Designing a nanobody against a Eubacteriales thioredoxin

A tryptophan beside the active-site cysteines is the landmark of this site on thioredoxin from Eubacteriales, a small redox protein. Every structure and binding effect described here is inferred by computation, not observed.

Target sequence: MELVIKSDNFEEKVIKSSKPVLVDFWATWCGPCQMQGPVIEQLADEAKDFYVGKVNVDEEPDLQMRYGISSIPSLLIFNNGECVKTLVGFHTKEQILNEMSGIIK

Starting nanobody: QVQLVESGGGLVQAGGSLRLSCAASGITFRILKLAWYRQDPGKQRALVARIFSDGSTNYDDSVKGRFTISRDNAKNTVHLQMNSLKPEDTAVYYCNAFGDETLRLYWGQGTQVTVSS

Modelled complex:
Amino acid sequence: MELVIKSDNFEEKVIKSSKPVLVDFWATWCGPCQMQGPVIEQLADEAKDFYVGKVNVDEEPDLQMRYGISSIPSLLIFNNGECVKTLVGFHTKEQILNEMSGIIK
Amino acid sequence: QVQLVESGGGLVQAGGSLRLSCAASGITFRILKLAWYRQDPGKQRALVARIFSDGSTNYDDSVKGRFTISRDNAKNTVHLQMNSLKPEDTAVYYCNAFGDETLRLYWGQGTQVTVSS
Repeated sequence: MELVIKSDNFEEKVIKSSKPVLVDFWATWCGPCQMQGPVIEQLADEAKDFYVGKVNVDEEPDLQMRYGISSIPSLLIFNNGECVKTLVGFHTKEQILNEMSGIIK
Repeated sequence: QVQLVESGGGLVQAGGSLRLSCAASGITFRILKLAWYRQDPGKQRALVARIFSDGSTNYDDSVKGRFTISRDNAKNTVHLQMNSLKPEDTAVYYCNAFGDETLRLYWGQGTQVTVSS
């Protein structure tokens, strides 16, 4: 199940996470974000080596600004509290898993 | 490159009206989703109104019936008509644009609206 990430839980859920965290920055009015949502949900249900979360940019504009999100959807991959990769636009489950495999190893 | 420039802000008494304008350049305007956001001092930015490329609109509940978003594709402008203004409407208002094809978010520099009681 994907994490609902907000400013008040970001430190605990993402920065202090013991596993890598994939974070989807999205908005309800964003067409490509709506395509990405089901893929993120599936990854959250299946992933064992990383956590999956979502940030709604309309509800969490400070997080959007902190990470310089100028395009959506953006998938940010955090490892050891640092954003190590950004994927802009729609990505398939296979594409995301391929990117995550390089980070977990 | 792409610029969004807001105008029309200022000081107004409660019950008054203002019309905000945002001029876009450097991008194909007719395909954009356009919005006005507001930011109160020390607060996070919040959606006020959005207008889609097909002309459909969304409003925050607090402004329904008082504010109207509109677009003029011939002039590459988006407007926010703000009627029946309240002191609570005091904020910096930002123009925002998004295109599904480019995936990019664009922001203006903001315009101050101050409503005195």

Numbering runs sequentially along each chain rather than following an antibody scheme. The tryptophan is target Trp29, and binder Arg50, Phe52, Phe98 and Leu105 all rest against it. The binder's CDR3 pairs with the backbone of target Ser70 and Ile72, while framework residues reach target Asp58, Pro61 and Asp62. All mutations are in the binder, and each mutant is compared with the parent sequence, meaning the best design so far.

1. Q: What does p.Lys33Gln do in CDR1? A: Computed binding goes up, and this mutant becomes the parent sequence. Glutamine keeps the hydrogen bond that lysine makes to the backbone of target Trp29, although binder Asp100 loses its bond to the backbone of target Gly31. The contacts do not explain the gain, but a neutral amide may be easier to bury here than a positive charge.

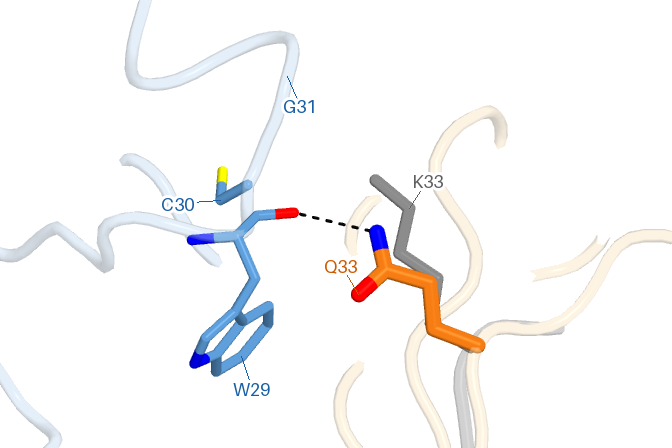
p.Lys33Gln beside target Trp29, Cys30 and Gly31, with the old side chain gray, the new one orange and target residues blue. These views use one predicted model apiece and draw its polar contacts as dashes; the discussion ignores those that don't recur across predictions.

2. Q: How does p.Arg50Trp fare in CDR2? A: It ranks far lower, so the parent sequence stays. Arg50 lies against target Trp29, whereas the mutant has no dependable pose. A rigid double ring may not fit where a flexible arginine does.

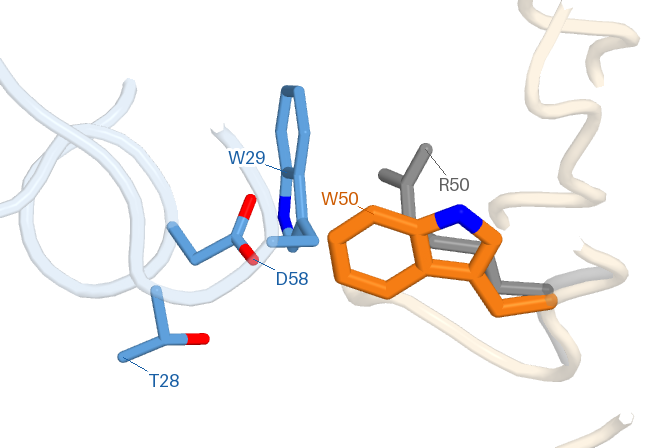
p.Arg50Trp overlaid on the parent's pose, near target Thr28, Trp29 and Asp58.

3. Q: What follows from p.Leu105Glu in CDR3? A: It is predicted to be very damaging. Leu105 nestles against target Trp29, Ser70 and Ile72 and forms a backbone hydrogen bond with Ser70. The mutant cannot be placed reliably, plausibly because glutamate brings a charge into a greasy niche.

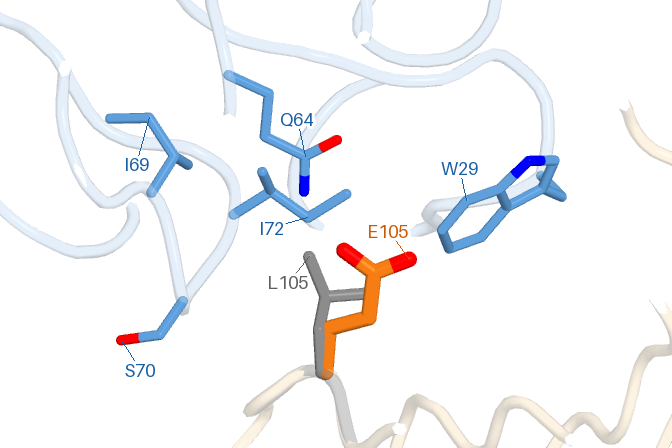
p.Leu105Glu overlaid on the parent's pose, near target Trp29, Ser70 and Ile72.

4. Q: What happens with p.Phe52Leu in CDR2 plus p.Phe98Leu, p.Asp100His and p.Arg104Tyr in CDR3? A: Computed binding drops steeply. In the parent, both phenylalanines contact target Trp29, while Asp100 only grazes target Gly31 and Pro32, and Arg104 brushes target Ser70 and Ser71. No trustworthy pose remains. Losing the rings may matter, but the effects are not separated.

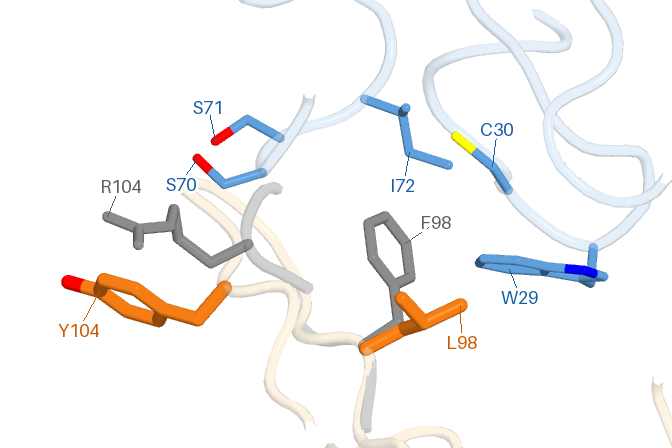
p.Phe98Leu and p.Arg104Tyr overlaid on the parent's pose, near target Trp29, Ser70 and Ile72.

5. Q: What is the effect of p.Leu105Phe? A: The mutant is far inferior by the score. Phenylalanine retains contact with target Trp29 and Ile72 and the backbone bond to Ser70, but stops packing against Ser70. Binder Gln33 trades its hydrogen bond for packing on Trp29, and binder Phe98 leaves target Cys30. The ring seems to unsettle its neighbours, which a new salt bridge from binder Arg50 to target Asp58 does not offset.

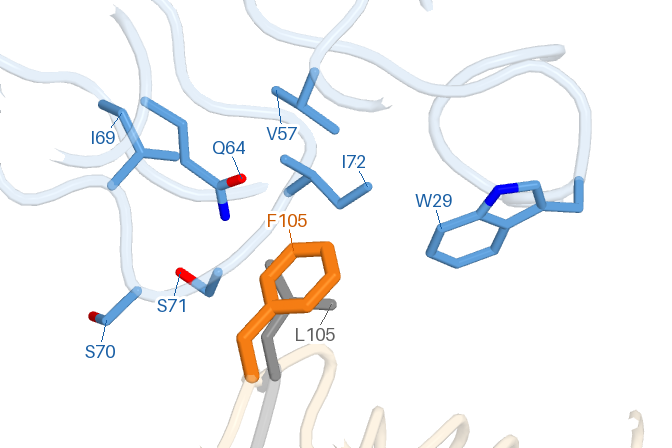
p.Leu105Phe among target Trp29, Ser70 and Ile72.

6. Q: How does p.Phe98Leu behave alone? A: It is predicted to be very harmful. Phe98 sits against target Trp29, Cys30 and Ile72. With leucine, the nanobody adopts a different pose, and this residue meets target Ile15 and Gly81. A broad ring appears to anchor the original site in a way leucine cannot.

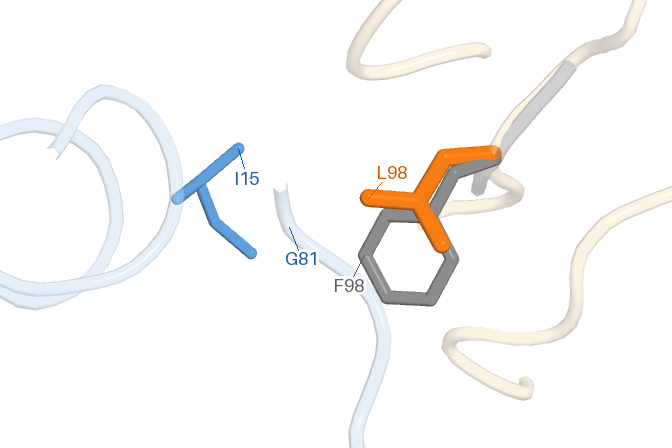
p.Phe98Leu near target Ile15 and Gly81, with the parent binder overlaid on the mutant's pose.

7. Q: What about p.Arg50Ile, p.Phe98Trp, p.Leu103Trp and p.Leu105Phe together? A: They rank far below the parent sequence, with no reliable pose. Three replace partners of target Trp29. The other replaces CDR3 Leu103, which touches target Pro32 and pairs with the backbone of Ile72. Crowding is possible, though p.Leu105Phe is costly even alone.

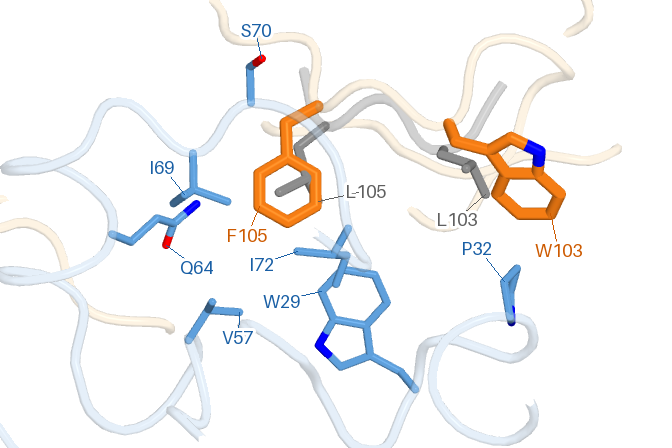
p.Leu105Phe and p.Leu103Trp near target Trp29, Pro32 and Ile72.

8. Q: How do p.Arg50Val, p.Phe52Tyr, p.Phe98Tyr and p.Leu103Trp combine? A: Computed binding goes down sharply. Val50 loses target Trp29, while Tyr52 keeps it. Tyr98 preserves its predecessor's contacts, adds target Pro32 and hydrogen-bonds to the Ile72 backbone, and Trp103 extends to target Val88 and Gly89. Extra contacts thus need not improve a prediction. The missing arginine is a suspect, but is not isolated here.

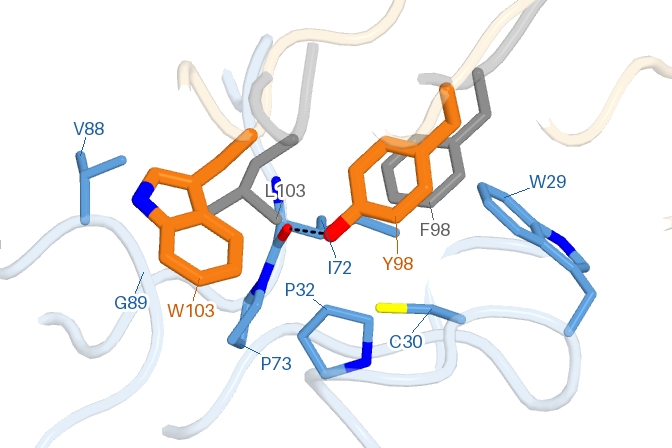
p.Leu103Trp and p.Phe98Tyr near target Trp29, Pro32, Ile72 and Val88.

9. Q: What does p.Gln33Phe do? A: The result is much inferior by the score, and the pose is uncertain. Gln33 hydrogen-bonds to the backbone of target Trp29. Phenylalanine has no side-chain donor, so it probably leaves that backbone without a partner.

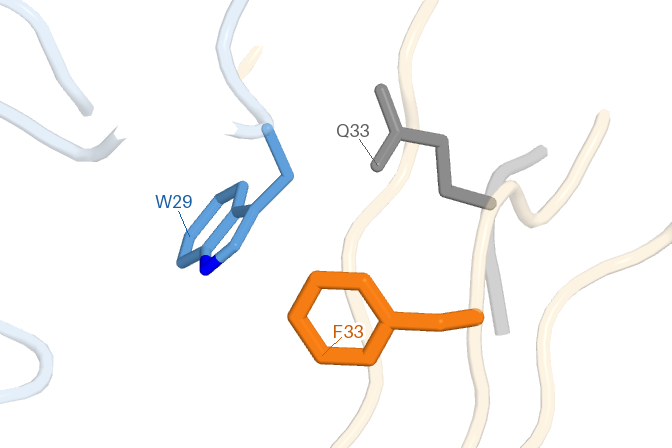
p.Gln33Phe beside target Trp29.

10. Q: What comes of p.Arg50Leu? A: It is predicted to be highly damaging. Arginine's contact with target Trp29 gives way to an unresolved pose. Since a smaller residue fares poorly too, bulk alone is an unlikely explanation at this position. Arginine's reach and flat, charged tip may suit the indole ring.

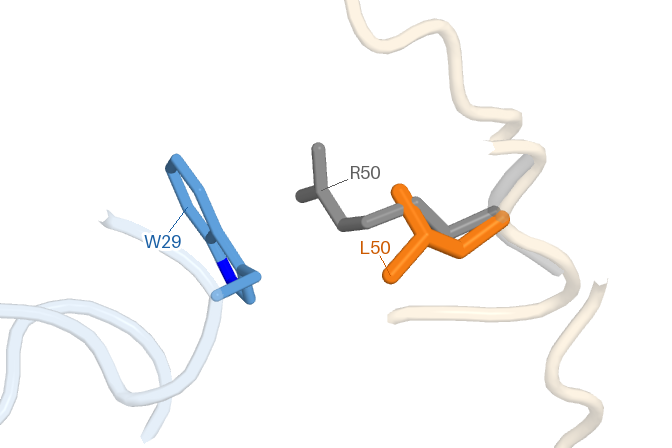
p.Arg50Leu overlaid on the parent's pose, beside target Trp29.

11. Q: How do p.Gln33Val, p.Phe52Tyr, p.Leu103Tyr and p.Leu105Glu perform? A: This mutant ranks much lower and has no convincing placement. It alters three partners of target Trp29 and one of Pro32. The glutamate could be explanation enough, given its effect alone, so little can be inferred about either tyrosine.

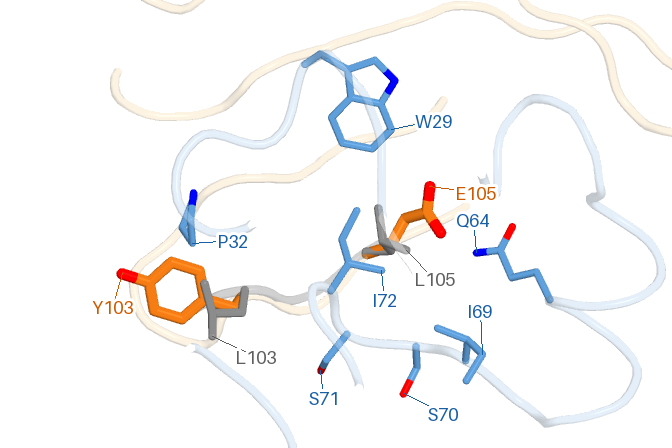
p.Leu103Tyr and p.Leu105Glu overlaid on the parent's pose, near target Trp29, Pro32 and Ile72.

12. Q: What results from p.Arg50Lys, p.Phe98Ile, p.Leu103Phe and p.Arg104Tyr? A: Computed binding falls a long way. The parent's contacts at these positions, chiefly with target Trp29, Cys30, Pro32 and Ile72, can no longer be assigned. Lysine preserves the charge at 50, but the ring at 98 also goes, so this does not show whether lysine can replace arginine.

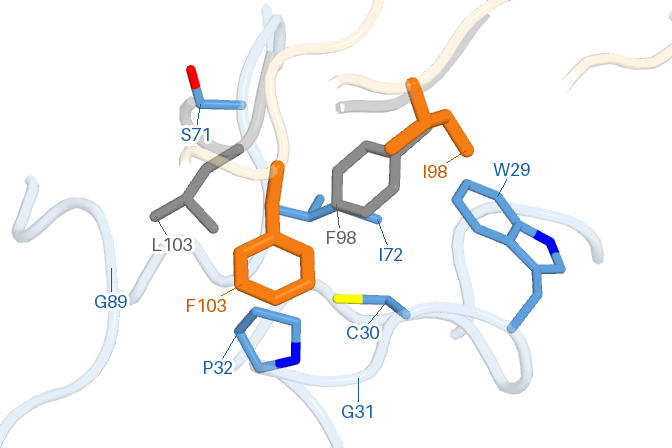
p.Leu103Phe and p.Phe98Ile overlaid on the parent's pose, near target Trp29, Pro32 and Ile72.

13. Q: Where does p.Gln33Met rank? A: Far beneath the parent sequence, without a reliable pose. Methionine resembles glutamine in size and flexibility but cannot donate a hydrogen bond to the backbone of target Trp29. Polarity, more than size, seems to matter here.

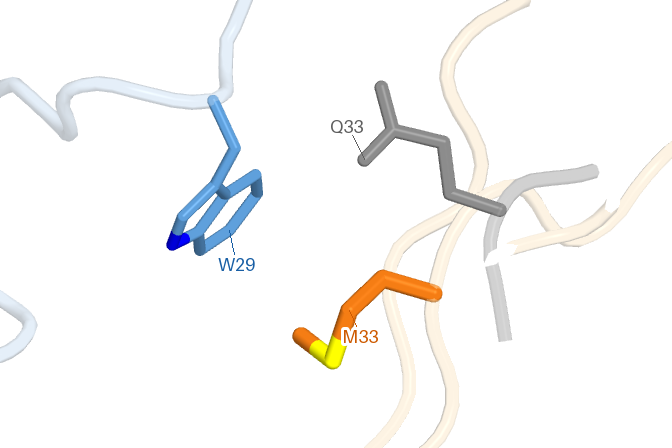
p.Gln33Met beside target Trp29.

14. Q: What is the effect of p.Asp100Leu? A: It is predicted to be strongly harmful. Aspartate skims target Gly31 and Pro32, whereas leucine makes no lasting contact. Binder Gln33 swaps its hydrogen bond for packing on target Trp29, binder Leu105 stops packing against target Ser70, and the framework gains contacts with target Glu60 and Pro61. Aspartate may help position CDR3 despite its light touch.

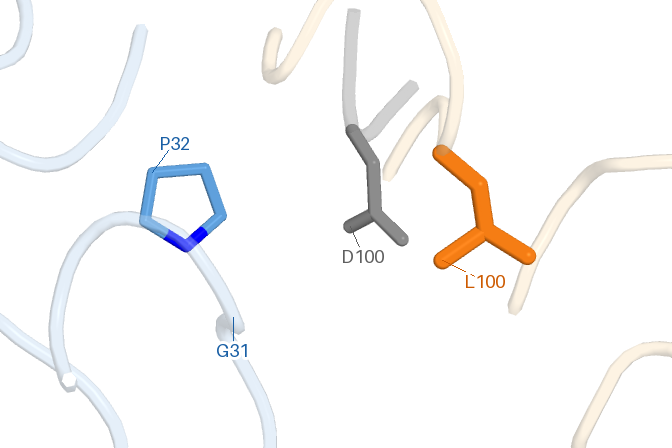
p.Asp100Leu near target Gly31 and Pro32.

15. Q: How do p.Asp100Thr, p.Leu103Thr, p.Arg104Tyr and p.Leu105Tyr fare within CDR3? A: They are greatly inferior by the score, and the pose is undetermined. Both leucines flanking the backbone pairing with target Ser70 and Ile72 are gone. Reduced nonpolar contact at 103 or excess bulk at 105 could contribute, but neither is isolated.

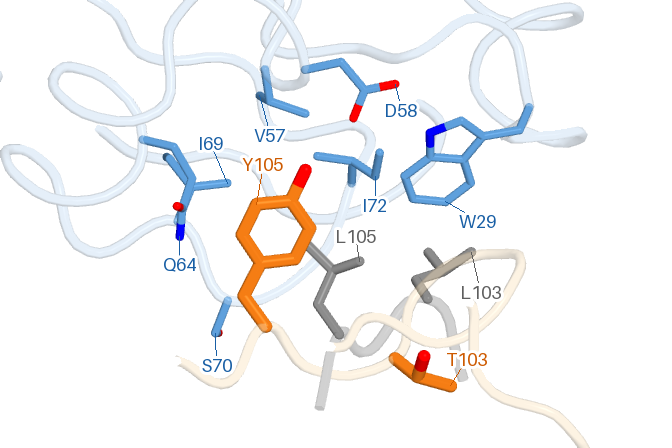
p.Leu105Tyr and p.Leu103Thr near target Trp29, Ser70 and Ile72.

16. Q: What happens with p.Gln33Met, p.Ser53Val, p.Gly99Ala and p.Asp100Val across the CDRs? A: Computed binding goes far down, and no dependable pose emerges. Binder Ser53 and Gly99 have no stable target contact in the parent. Losing the hydrogen bond from Gln33 to target Trp29 may suffice, as methionine alone suggests.

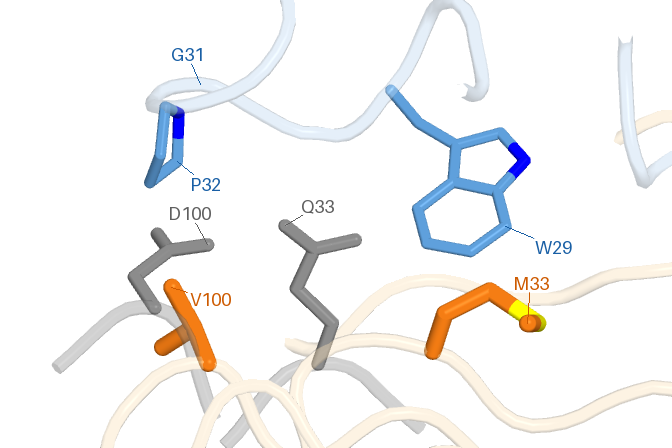
p.Gln33Met and p.Asp100Val near target Trp29, Gly31 and Pro32.

17. Q: What happens with p.Arg30Ser, p.Leu32Tyr, p.Asn58Ile and p.Gly99Ser across the CDRs? A: They are predicted to be advantageous, and this mutant becomes the parent sequence. None of these binder positions holds a stable target contact before or after. However, binder Gln33 now also packs against target Trp29, and binder Asp100 regains its hydrogen bond to the Gly31 backbone. The loops may be better supported, though no single mutation can be credited.

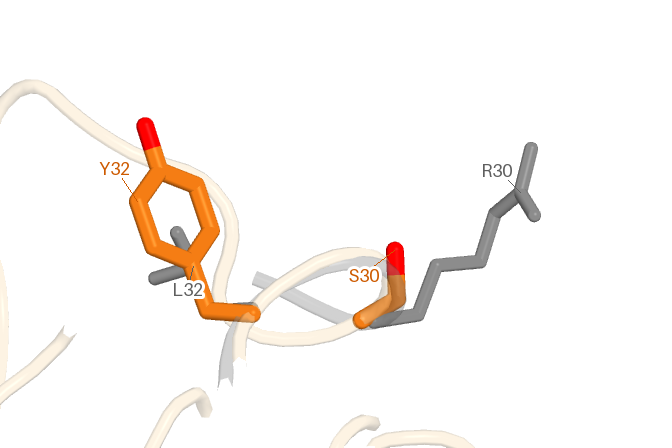
p.Arg30Ser and p.Leu32Tyr, with no target residue close enough to be drawn.

18. Q: What does p.Leu105Ala do? A: It ranks far lower and is not kept. Leucine's contacts with target Trp29, Ser70 and Ile72 give way to an uncertain pose. A methyl group probably underfills the niche, which appears selective for both size and nonpolar character.

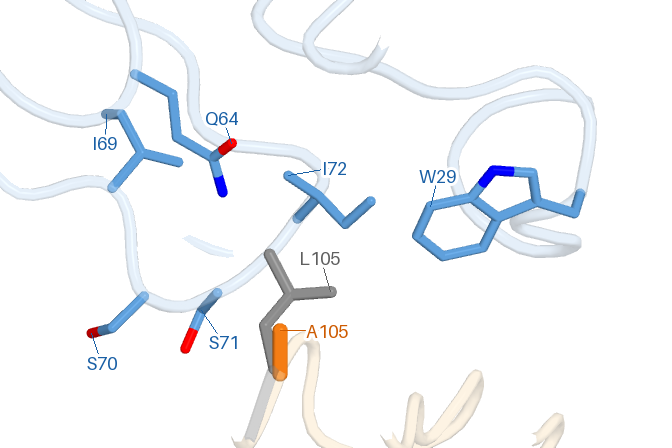
p.Leu105Ala overlaid on the parent's pose, near target Trp29, Ser70 and Ile72.

The best design overall is mutant 17, carrying p.Arg30Ser, p.Leu32Tyr, p.Lys33Gln, p.Asn58Ile and p.Gly99Ser. It ranks far above the starting nanobody, and its interface is predicted with confidence.

Final sequence: QVQLVESGGGLVQAGGSLRLSCAASGITFSIYQLAWYRQDPGKQRALVARIFSDGSTIYDDSVKGRFTISRDNAKNTVHLQMNSLKPEDTAVYYCNAFSDETLRLYWGQGTQVTVSS

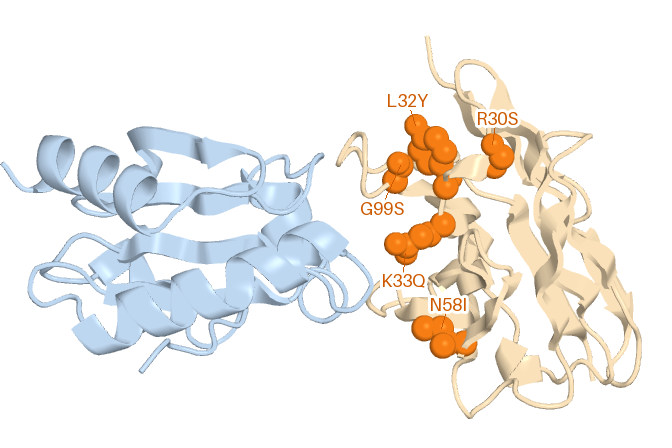
The final complex, with the target pale blue, the binder pale orange and side chains that differ from the start as orange spheres.

The predictions favor a binder that surrounds target Trp29 with arginine at 50, phenylalanines at 52 and 98, leucine at 105 and a neutral hydrogen-bond donor, glutamine, at 33. They also favor Asp100 by target Gly31 and Pro32, with Leu103 and Leu105 pairing with the backbone of target Ile72 and Ser70. Positions 52 and 103 change only in combinations, so their preferences are less certain. In the final model, binder Arg104 also bonds to the Ser70 backbone, and framework Tyr37, Gln44 and Arg45 meet target Asp58, Pro61 and Gln64.

The predictions argue against nonpolar residues at 33, tryptophan or leucine at 50, leucine at 98 or 100, and a charged, aromatic or tiny side chain at 105. They favor keeping this core intact and varying the loop positions around it.